The target was a thiol:disulfide interchange protein from Thalassomonas.

Target sequence: MLKKIFLSLALTVASVTTVMAQEFTLGEHYIEIEGQKSTKKEIVEYFSFYCPHCFRQEPFMEEIKASLPPGASFKKNHVNGMPGASNEIQGALTKAMITAKQLGLEKTIIPAIFNRIHVSKKGFSSPQDVRQLFAEQGVEGDKFNKIYNSFTVNMTQKKMQKNTSALRSQGISTVPTLIINGKYKPVSNKIKGKEQYLALVQYLLNKA

Starting minibinder sequence: MKTFEEFKKEYKAENGVDEATAEALFFLKSLFEYPGFDEEDLEEALKYLKGQDIDMKIFEEFLKSQ

Predicted complex (target, then binder):
Amino acid sequence: MLKKIFLSLALTVASVTTVMAQEFTLGEHYIEIEGQKSTKKEIVEYFSFYCPHCFRQEPFMEEIKASLPPGASFKKNHVNGMPGASNEIQGALTKAMITAKQLGLEKTIIPAIFNRIHVSKKGFSSPQDVRQLFAEQGVEGDKFNKIYNSFTVNMTQKKMQKNTSALRSQGISTVPTLIINGKYKPVSNKIKGKEQYLALVQYLLNKA
Amino acid sequence: MKTFEEFKKEYKAENGVDEATAEALFFLKSLFEYPGFDEEDLEEALKYLKGQDIDMKIFEEFLKSQ
Repeated sequence: MLKKIFLSLALTVASVTTVMAQEFTLGEHYIEIEGQKSTKKEIVEYFSFYCPHCFRQEPFMEEIKASLPPGASFKKNHVNGMPGASNEIQGALTKAMITAKQLGLEKTIIPAIFNRIHVSKKGFSSPQDVRQLFAEQGVEGDKFNKIYNSFTVNMTQKKMQKNTSALRSQGISTVPTLIINGKYKPVSNKIKGKEQYLALVQYLLNKA
Repeated sequence: MKTFEEFKKEYKAENGVDEATAEALFFLKSLFEYPGFDEEDLEEALKYLKGQDIDMKIFEEFLKSQ
């Protein structure tokens, strides 16, 4: 009687494991990238402000961010070398995003940048347009300059460029791209809708 | 994560440090929150901080907690 109970429990465990393995397949729904796996649960979105698809996906990115378990993070990596603006402008927008995070203004500044490019079509003609955007949000010029030109904003920008280059050296240059736990990349064209994409993100966040 | 102004206000009040020290610590903490930070980046940050007139002991304690 006791041996039959243990055998039944073992079969139940095996059935659960089999179902989990059949939902998402390495090499089909996601790939592994080269790099060291993160010690924390994290999502990094690689994107460009000049990418129209990145703009359209912003509501879905907020949905992913809202679905994170406690202790997990969602971070943005603004890429360089995209069409639509000079390298100087793209670099200025990277620094703008980092500055906005440090000021607690991401929810205001990030949409304002996207809207200026894709909705009003004003775009950015120089880095001074970034300072003006922050002034319109009530950020005093000396405060903006202190943070925007800080050592940390400059180092973070350099790190975003290094991370972008590391992905590009592996043939990963499309935006938007998610990297989960520093290791896993969803294969978007193999995912059937937003609900399955959210499920894959949760699966990869929890993957050891 | 706390914003720049939130961190400065709280840290100055709790520890009795000047504004420059609180700002430098916030910037260092913000850097460590970004993924992919490595030993080379740490060396560059420490080289910069050593050029500042601030109490390095606070930064050493922060780095040990990472």

All structures and effects on binding reported here were computed, not measured in experiments.

## Variant 1

F27S+Y34A removed aromatic side chains from the binder's helix 2 and the following loop. Their original contacts were unknown, because the starting design could not be placed reliably on the target. The pair was predicted to make the binder far stickier, and this variant became the template, the best design so far and the basis for further replacements.

Binder Ser27 hydrogen-bonded to target Thr152, and the backbone of binder Ala34 to target Lys75. Smaller side chains may have allowed a closer approach, although neither replacement was tested alone.

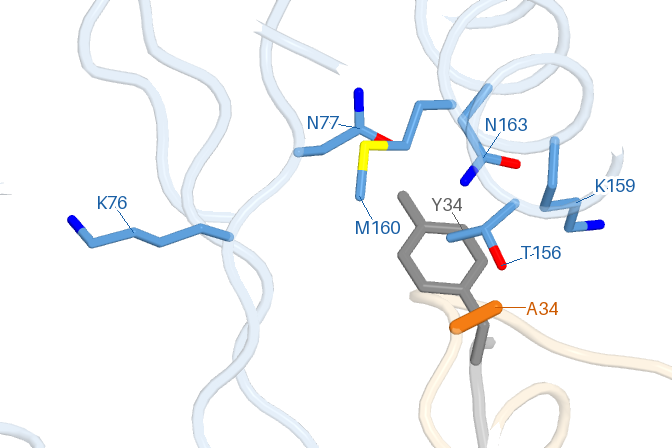
Y34A with target residues including Asn77, Thr156 and Met160, showing the old side chain in gray, the new in orange and the target's residues in blue. Each close-up shows one of several predicted models, with close polar atoms joined by dashes; the discussion ignores those that don't recur across predictions.

## Variant 2

E5D+D53G altered helix 1 and a loop, where neither binder residue had a steady target contact. The computed reading was a probable gain in affinity, and the variant became the template.

Binder Asp5 formed a salt bridge with target Lys143, while binder Phe4 gained a backbone-to-backbone hydrogen bond with target Gln102 and packed against target Ile147. The new glycine made no lasting contact. Better anchoring of helix 1 plausibly explained the pair's effect.

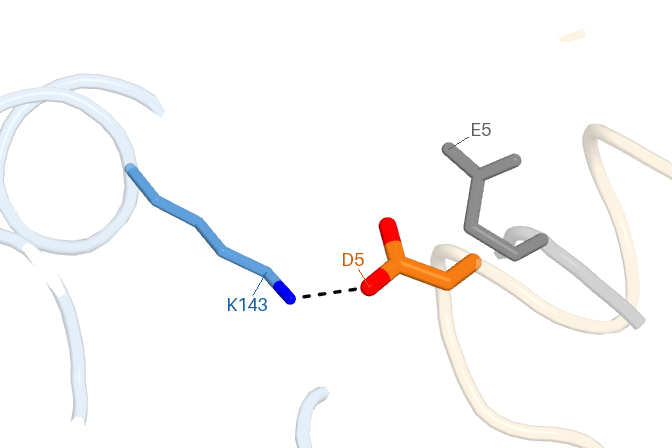
E5D with target Lys143.

## Variant 3

E23R+F26M+G36F replaced a glutamate salt-bridged to target Lys146, a phenylalanine resting on target Gln102 and a loop glycine whose backbone hydrogen-bonded to target Lys159. Predicted affinity declined steeply from the template, which was kept.

No reliable binding mode remained. Arginine may have repelled the lysine, and the loop may have needed glycine's flexibility, but the effects could not be separated.

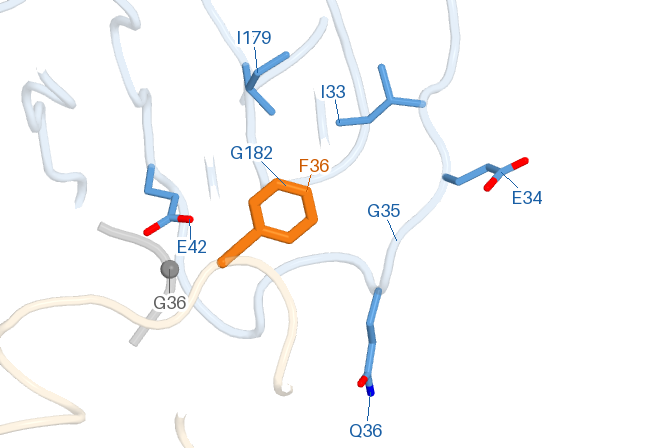
G36F with target residues including Ile33, Gln36 and Glu42.

## Variant 4

S30V+D38E changed a helix 2 serine that lay against target Gln102 and a loop aspartate paired with target Lys159. In the model, the pair made the binder less sticky, and it was not retained.

Binder Glu38 preserved the salt bridge. Binder Val30 touched target Gln102 and Thr152, while binder Leu31 lost its contact with that threonine. The branched valine may have crowded its neighbor away.

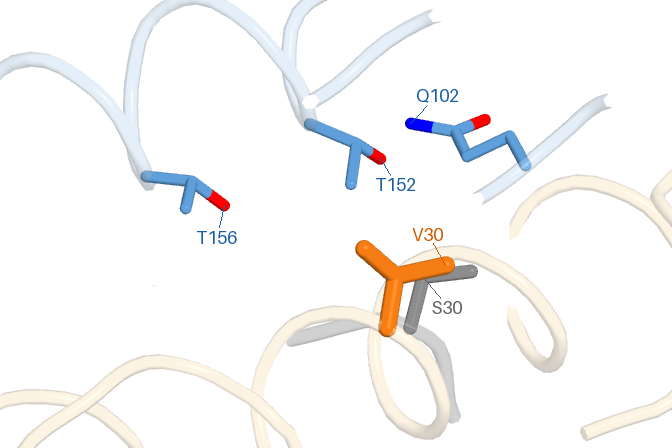
S30V with target Gln102, Thr152 and Thr156.

## Variant 5

In K29E+S30V+Y48E, the original lysine had no regular partner, the serine touched target Gln102, and the helix 3 tyrosine lay against target Phe151. The calculation indicated a probable loss in affinity, leaving the template unchanged.

Binder Val30 again reached target Gln102 and Thr152, and binder Ser27, Glu48 and Leu49 all touched target Phe151. These contacts did not explain the loss. S30V was common to this variant and the previous one, making it a suspect.

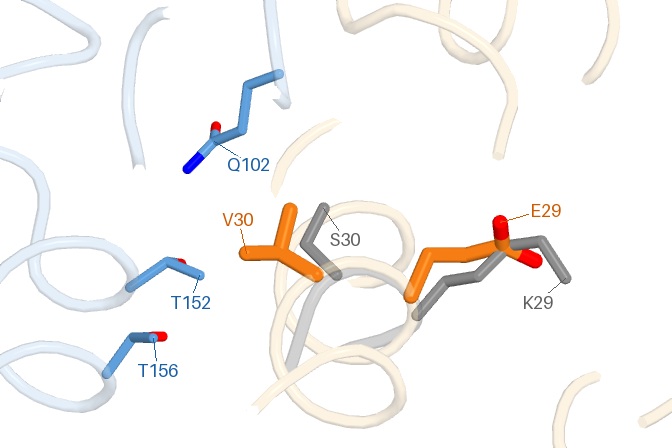
S30V and K29E with target Gln102, Thr152 and Thr156.

## Variant 6

K29E+F32M replaced the same unengaged helix 2 lysine and a phenylalanine whose backbone hydrogen-bonded to target Lys75. Predicted affinity showed no real departure from the template, which stayed in place.

Binder Met32 only grazed target Lys75. Binder Glu33 took over the backbone bond but lost its salt bridge to target Lys101, and binder Leu31 reached target Phe151. Gains and losses may have cancelled.

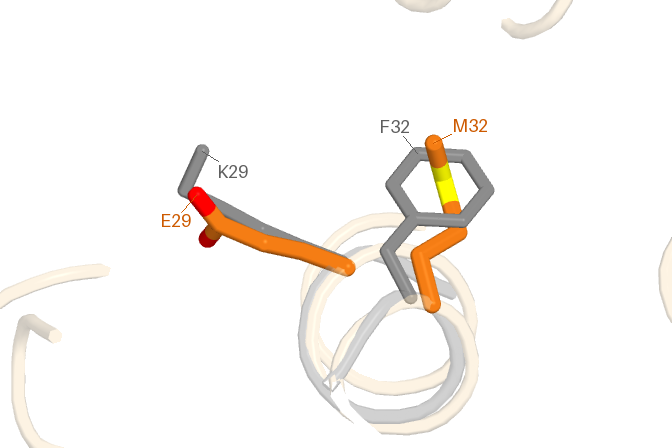
F32M and K29E, with no target residue near enough to be drawn.

## Variant 7

F4N+E33M+D41A affected three helices. Binder Phe4 had contacted target Gln102 and Ile147, binder Glu33 had paired with target Lys101, and binder Asp41 had touched target Met155 and formed a salt bridge with target Lys159. The replacements rendered the modelled binder far less sticky and were discarded.

The binder adopted a different orientation, with its Met33 against target Lys162 and its Asn4 and Ala41 disengaged. Removing several anchors at once probably undermined the earlier arrangement.

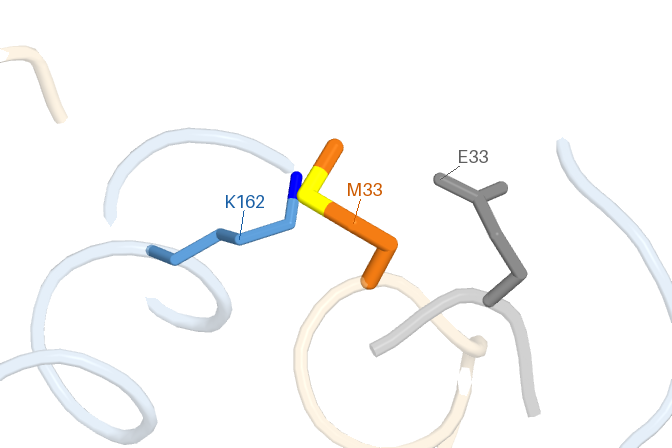
E33M with target Lys162, the old binder superimposed on the new pose.

## Variant 8

T3V+E33R+D41H replaced a threonine near the binder's N-terminus, which touched target Leu103, and the acids paired with target Lys101 and Lys159. The prediction pointed to a large loss in affinity, so the template was kept.

The variant could not be positioned with confidence. Exchanging two acids for arginine and histidine probably spoiled the charge match with this lysine-rich surface.

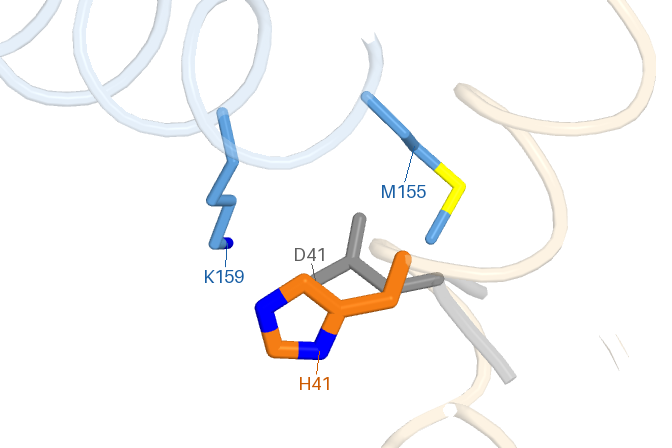
D41H with target Met155 and Lys159.

## Variant 9

F26R+S27M+P35I changed helix 2 residues that contacted target Gln102 and Thr152, along with a loop proline. That proline had nestled against target Val44, Asn77 and Met160, its backbone hydrogen-bonded to target Asn163. Computed affinity fell far below that of the template, and nothing was carried forward.

No dependable complex emerged. Possible causes included renewed bulk at binder position 27, added positive charge and loss of the proline's rigid shape.

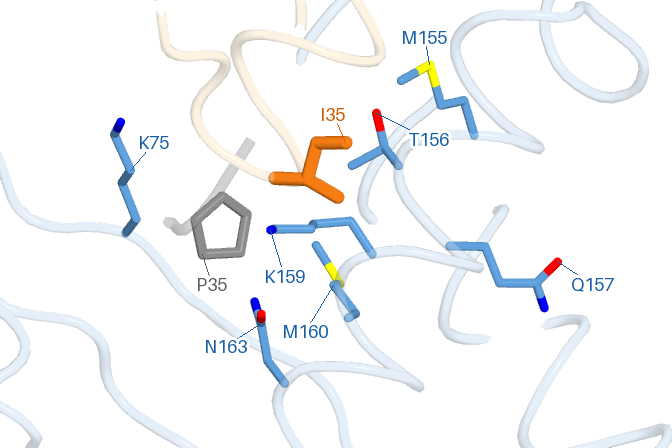
P35I superimposed on the earlier design's pose, with target residues including Lys75, Met160 and Asn163.

## Variant 10

N15K+Y48E+F59L altered binder helices 1, 3 and 4. Only the tyrosine had a steady contact, with target Phe151. The combination was predicted to make the binder stickier, and it became the template.

Binder Glu48 still lay against target Phe151. Binder Ser30 gained a hydrogen bond to target Gln102, and binder Ser27 and Ala34 packed against target Thr152 and Thr156, respectively, although binder Phe32 lost its bond to target Lys75. Helix 2 may have seated better, but no single replacement could be credited.

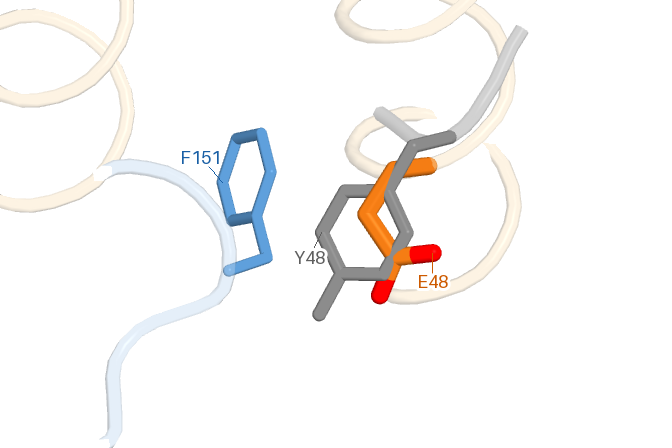
Y48E with target Phe151.

## Variant 11

D5E+E33F+A34M replaced the acids paired with target Lys143 and Lys101 and the alanine touching target Thr156. The computed reading was a probable large loss in affinity, and the template was retained.

Binder Glu5 lacked the salt bridge, and packing against target Ile147 and Gln102 was lost. The backbone of binder Phe33 bonded to target Lys75, binder Met34 touched target Thr156 and Lys159, and binder Asp41 and Glu44 paired with target Lys162. Added bulk around the loop may have levered helix 1 away.

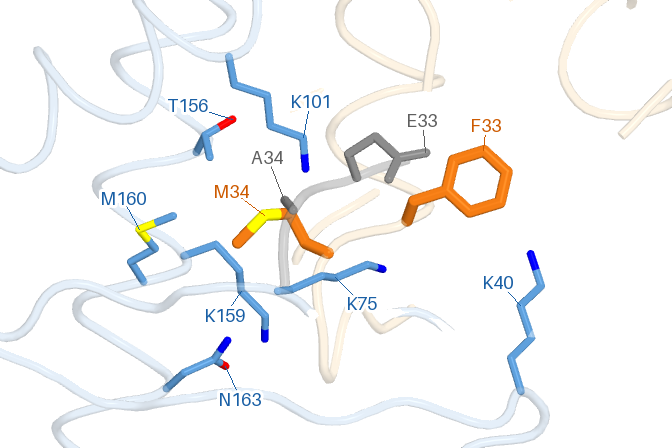
A34M and E33F with target residues including Lys75, Lys101, Thr156 and Lys159.

## Variant 12

A45V+E48L changed helix 3 residues lying against target Met155 and Phe151, respectively. Predicted affinity declined sharply from the template, and the pair was dropped.

Both new side chains kept those partners. Binder Phe32 regained its bond to target Lys75, but binder Ser27 lost its packing against target Thr152, and binder Ser30 its hydrogen bond to target Gln102. These modest changes did not account for so large a decline.

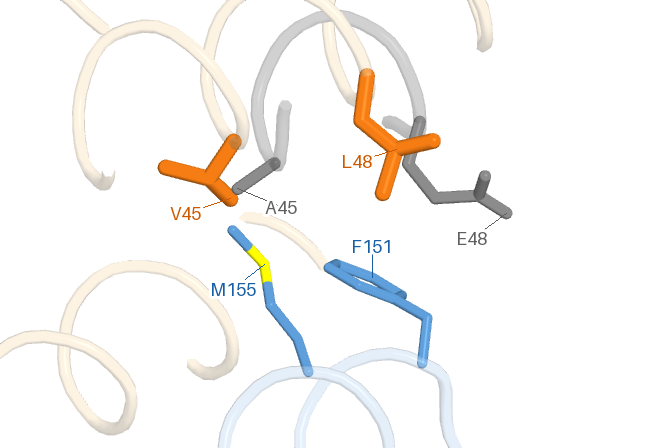
A45V and E48L with target Phe151 and Met155.

## Variant 13

E23F+P35S+F37W replaced the glutamate paired with target Lys146, the proline seated against target Val44, Asn77 and Met160, and a loop phenylalanine that only brushed target Lys159. Together they rendered the binder far less sticky in the model and were not adopted.

The binder had no well-defined placement. Losing both a salt bridge and the proline's packing was a likely cause, though the larger tryptophan could also have interfered.

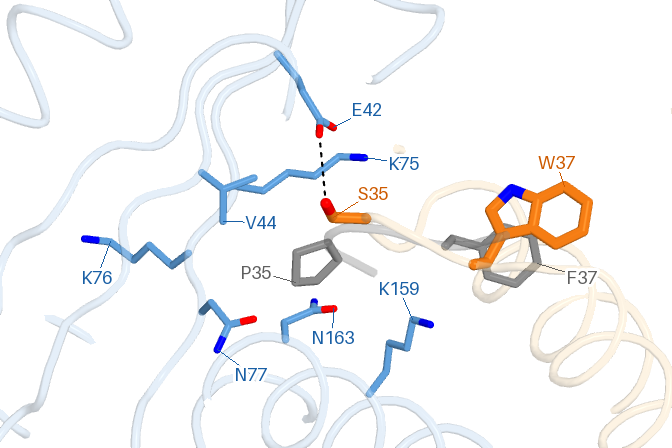
P35S and F37W with target residues including Val44, Asn77 and Lys159.

## Variant 14

In E33Y+A45L+G51K, the original glutamate had formed a salt bridge with target Lys101, the alanine had touched target Met155, and the helix 3 glycine had no consistent partner. The calculation indicated a probable gain in affinity, and the variant became the template.

Binder Tyr33 lay against target Lys101, and binder Leu45 spanned target Phe151 and Met155, while binder Lys51 remained unengaged. The backbones of binder Phe32 and Ala34 bonded to target Lys75, although binder Ser27 and Ser30 lost contacts. Broader hydrophobic packing and the backbone bonds may have outweighed these losses and the missing salt bridge.

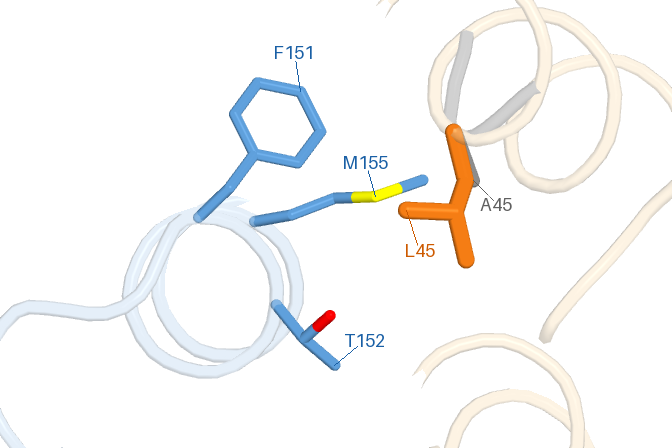
A45L with target Phe151, Thr152 and Met155.

## Variant 15

P35Y+D38Q+D41Y replaced the loop proline, which contacted target Val44, Lys75, Asn77, Met160 and Asn163, and both aspartates paired with target Lys159. Expected affinity dropped far below that of the template, which was kept.

No trustworthy binding mode was found. The lysine had lost both acidic partners, and tyrosine was probably too large for the proline's site.

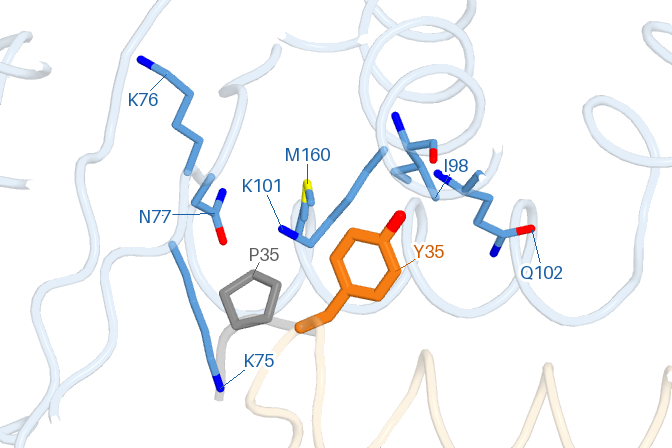
P35Y superimposed on the earlier design's pose, with target residues including Lys75, Asn77 and Met160.

## Variant 16

T3D+P35Y+L45W changed the threonine touching target Leu103, the same loop proline and the leucine spanning target Phe151 and Met155. The set was predicted to leave the binder far less sticky and was not retained.

The binder shifted. Its Tyr35 lay against target Lys101, Thr156 and Met160, while its Tyr33 lost contact with that lysine. Binder Trp45 additionally reached target Thr152, and binder Asp3 only skimmed the region around target Leu103. The two larger rings may have pushed the binder out of register.

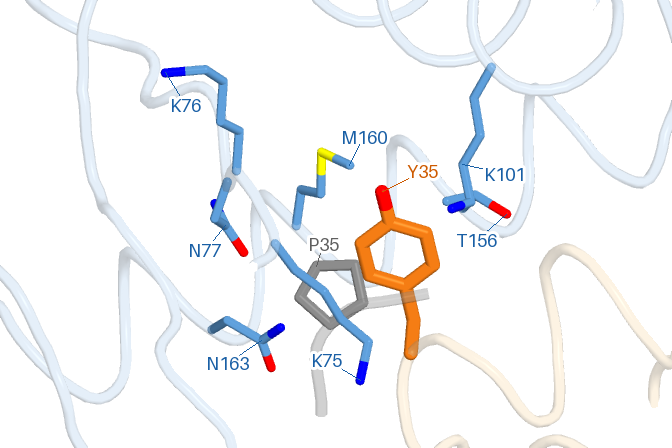
P35Y with target residues including Lys101, Thr156 and Met160.

## What the predictions favored

Variant 14 was the best design overall, with a confidently modelled interface and far stronger predicted binding than the start. It carried E5D+N15K+F27S+E33Y+Y34A+A45L+Y48E+G51K+D53G+F59L.

Final sequence: MKTFDEFKKEYKAEKGVDEATAEALFSLKSLFYAPGFDEEDLEELLKELKKQGIDMKILEEFLKSQ

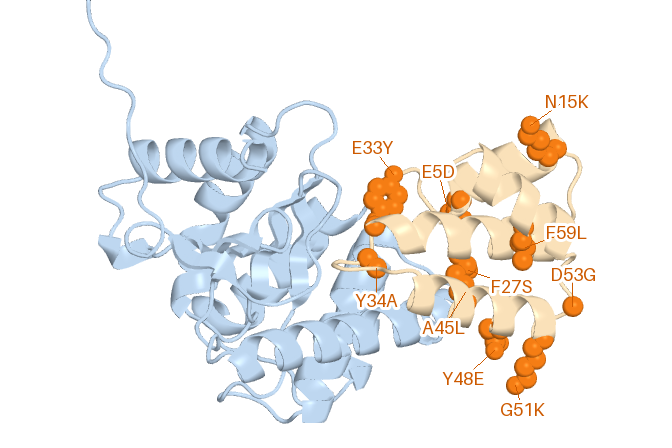
The final complex, with the target in pale blue, the binder in pale orange and side chains that differ from the start as orange spheres.

Because replacements always came in groups, preferences at single positions remained inferences. The predictions favored acids facing the target's lysines: binder Asp5 at target Lys143, binder Glu19 and Glu23 at target Lys146, and binder Asp38 and Asp41 at target Lys159. Target Lys101 was an exception, accepting either glutamate or tyrosine at binder position 33.

They also favored compact residues where the chains came close. Binder Ser27 hydrogen-bonded to target Thr152, and the binder's Ala34, Pro35 and Gly36 offered their backbones to target Lys75, Asn163 and Lys159, with the proline packed against target Val44 and Met160. Further packing came from binder Thr3, Phe4 and Phe26 around target Gln102, Leu103 and Ile147, and from binder Leu31 and Leu45 on the patch formed by target Phe151 and Met155. At that patch's edge, glutamate sufficed at binder position 48.

The predictions disfavored combinations that replaced binder Pro35, removed the charge of binder Glu23 or Asp41, put bulky residues at binder positions 27 or 34, or introduced valine at binder position 30.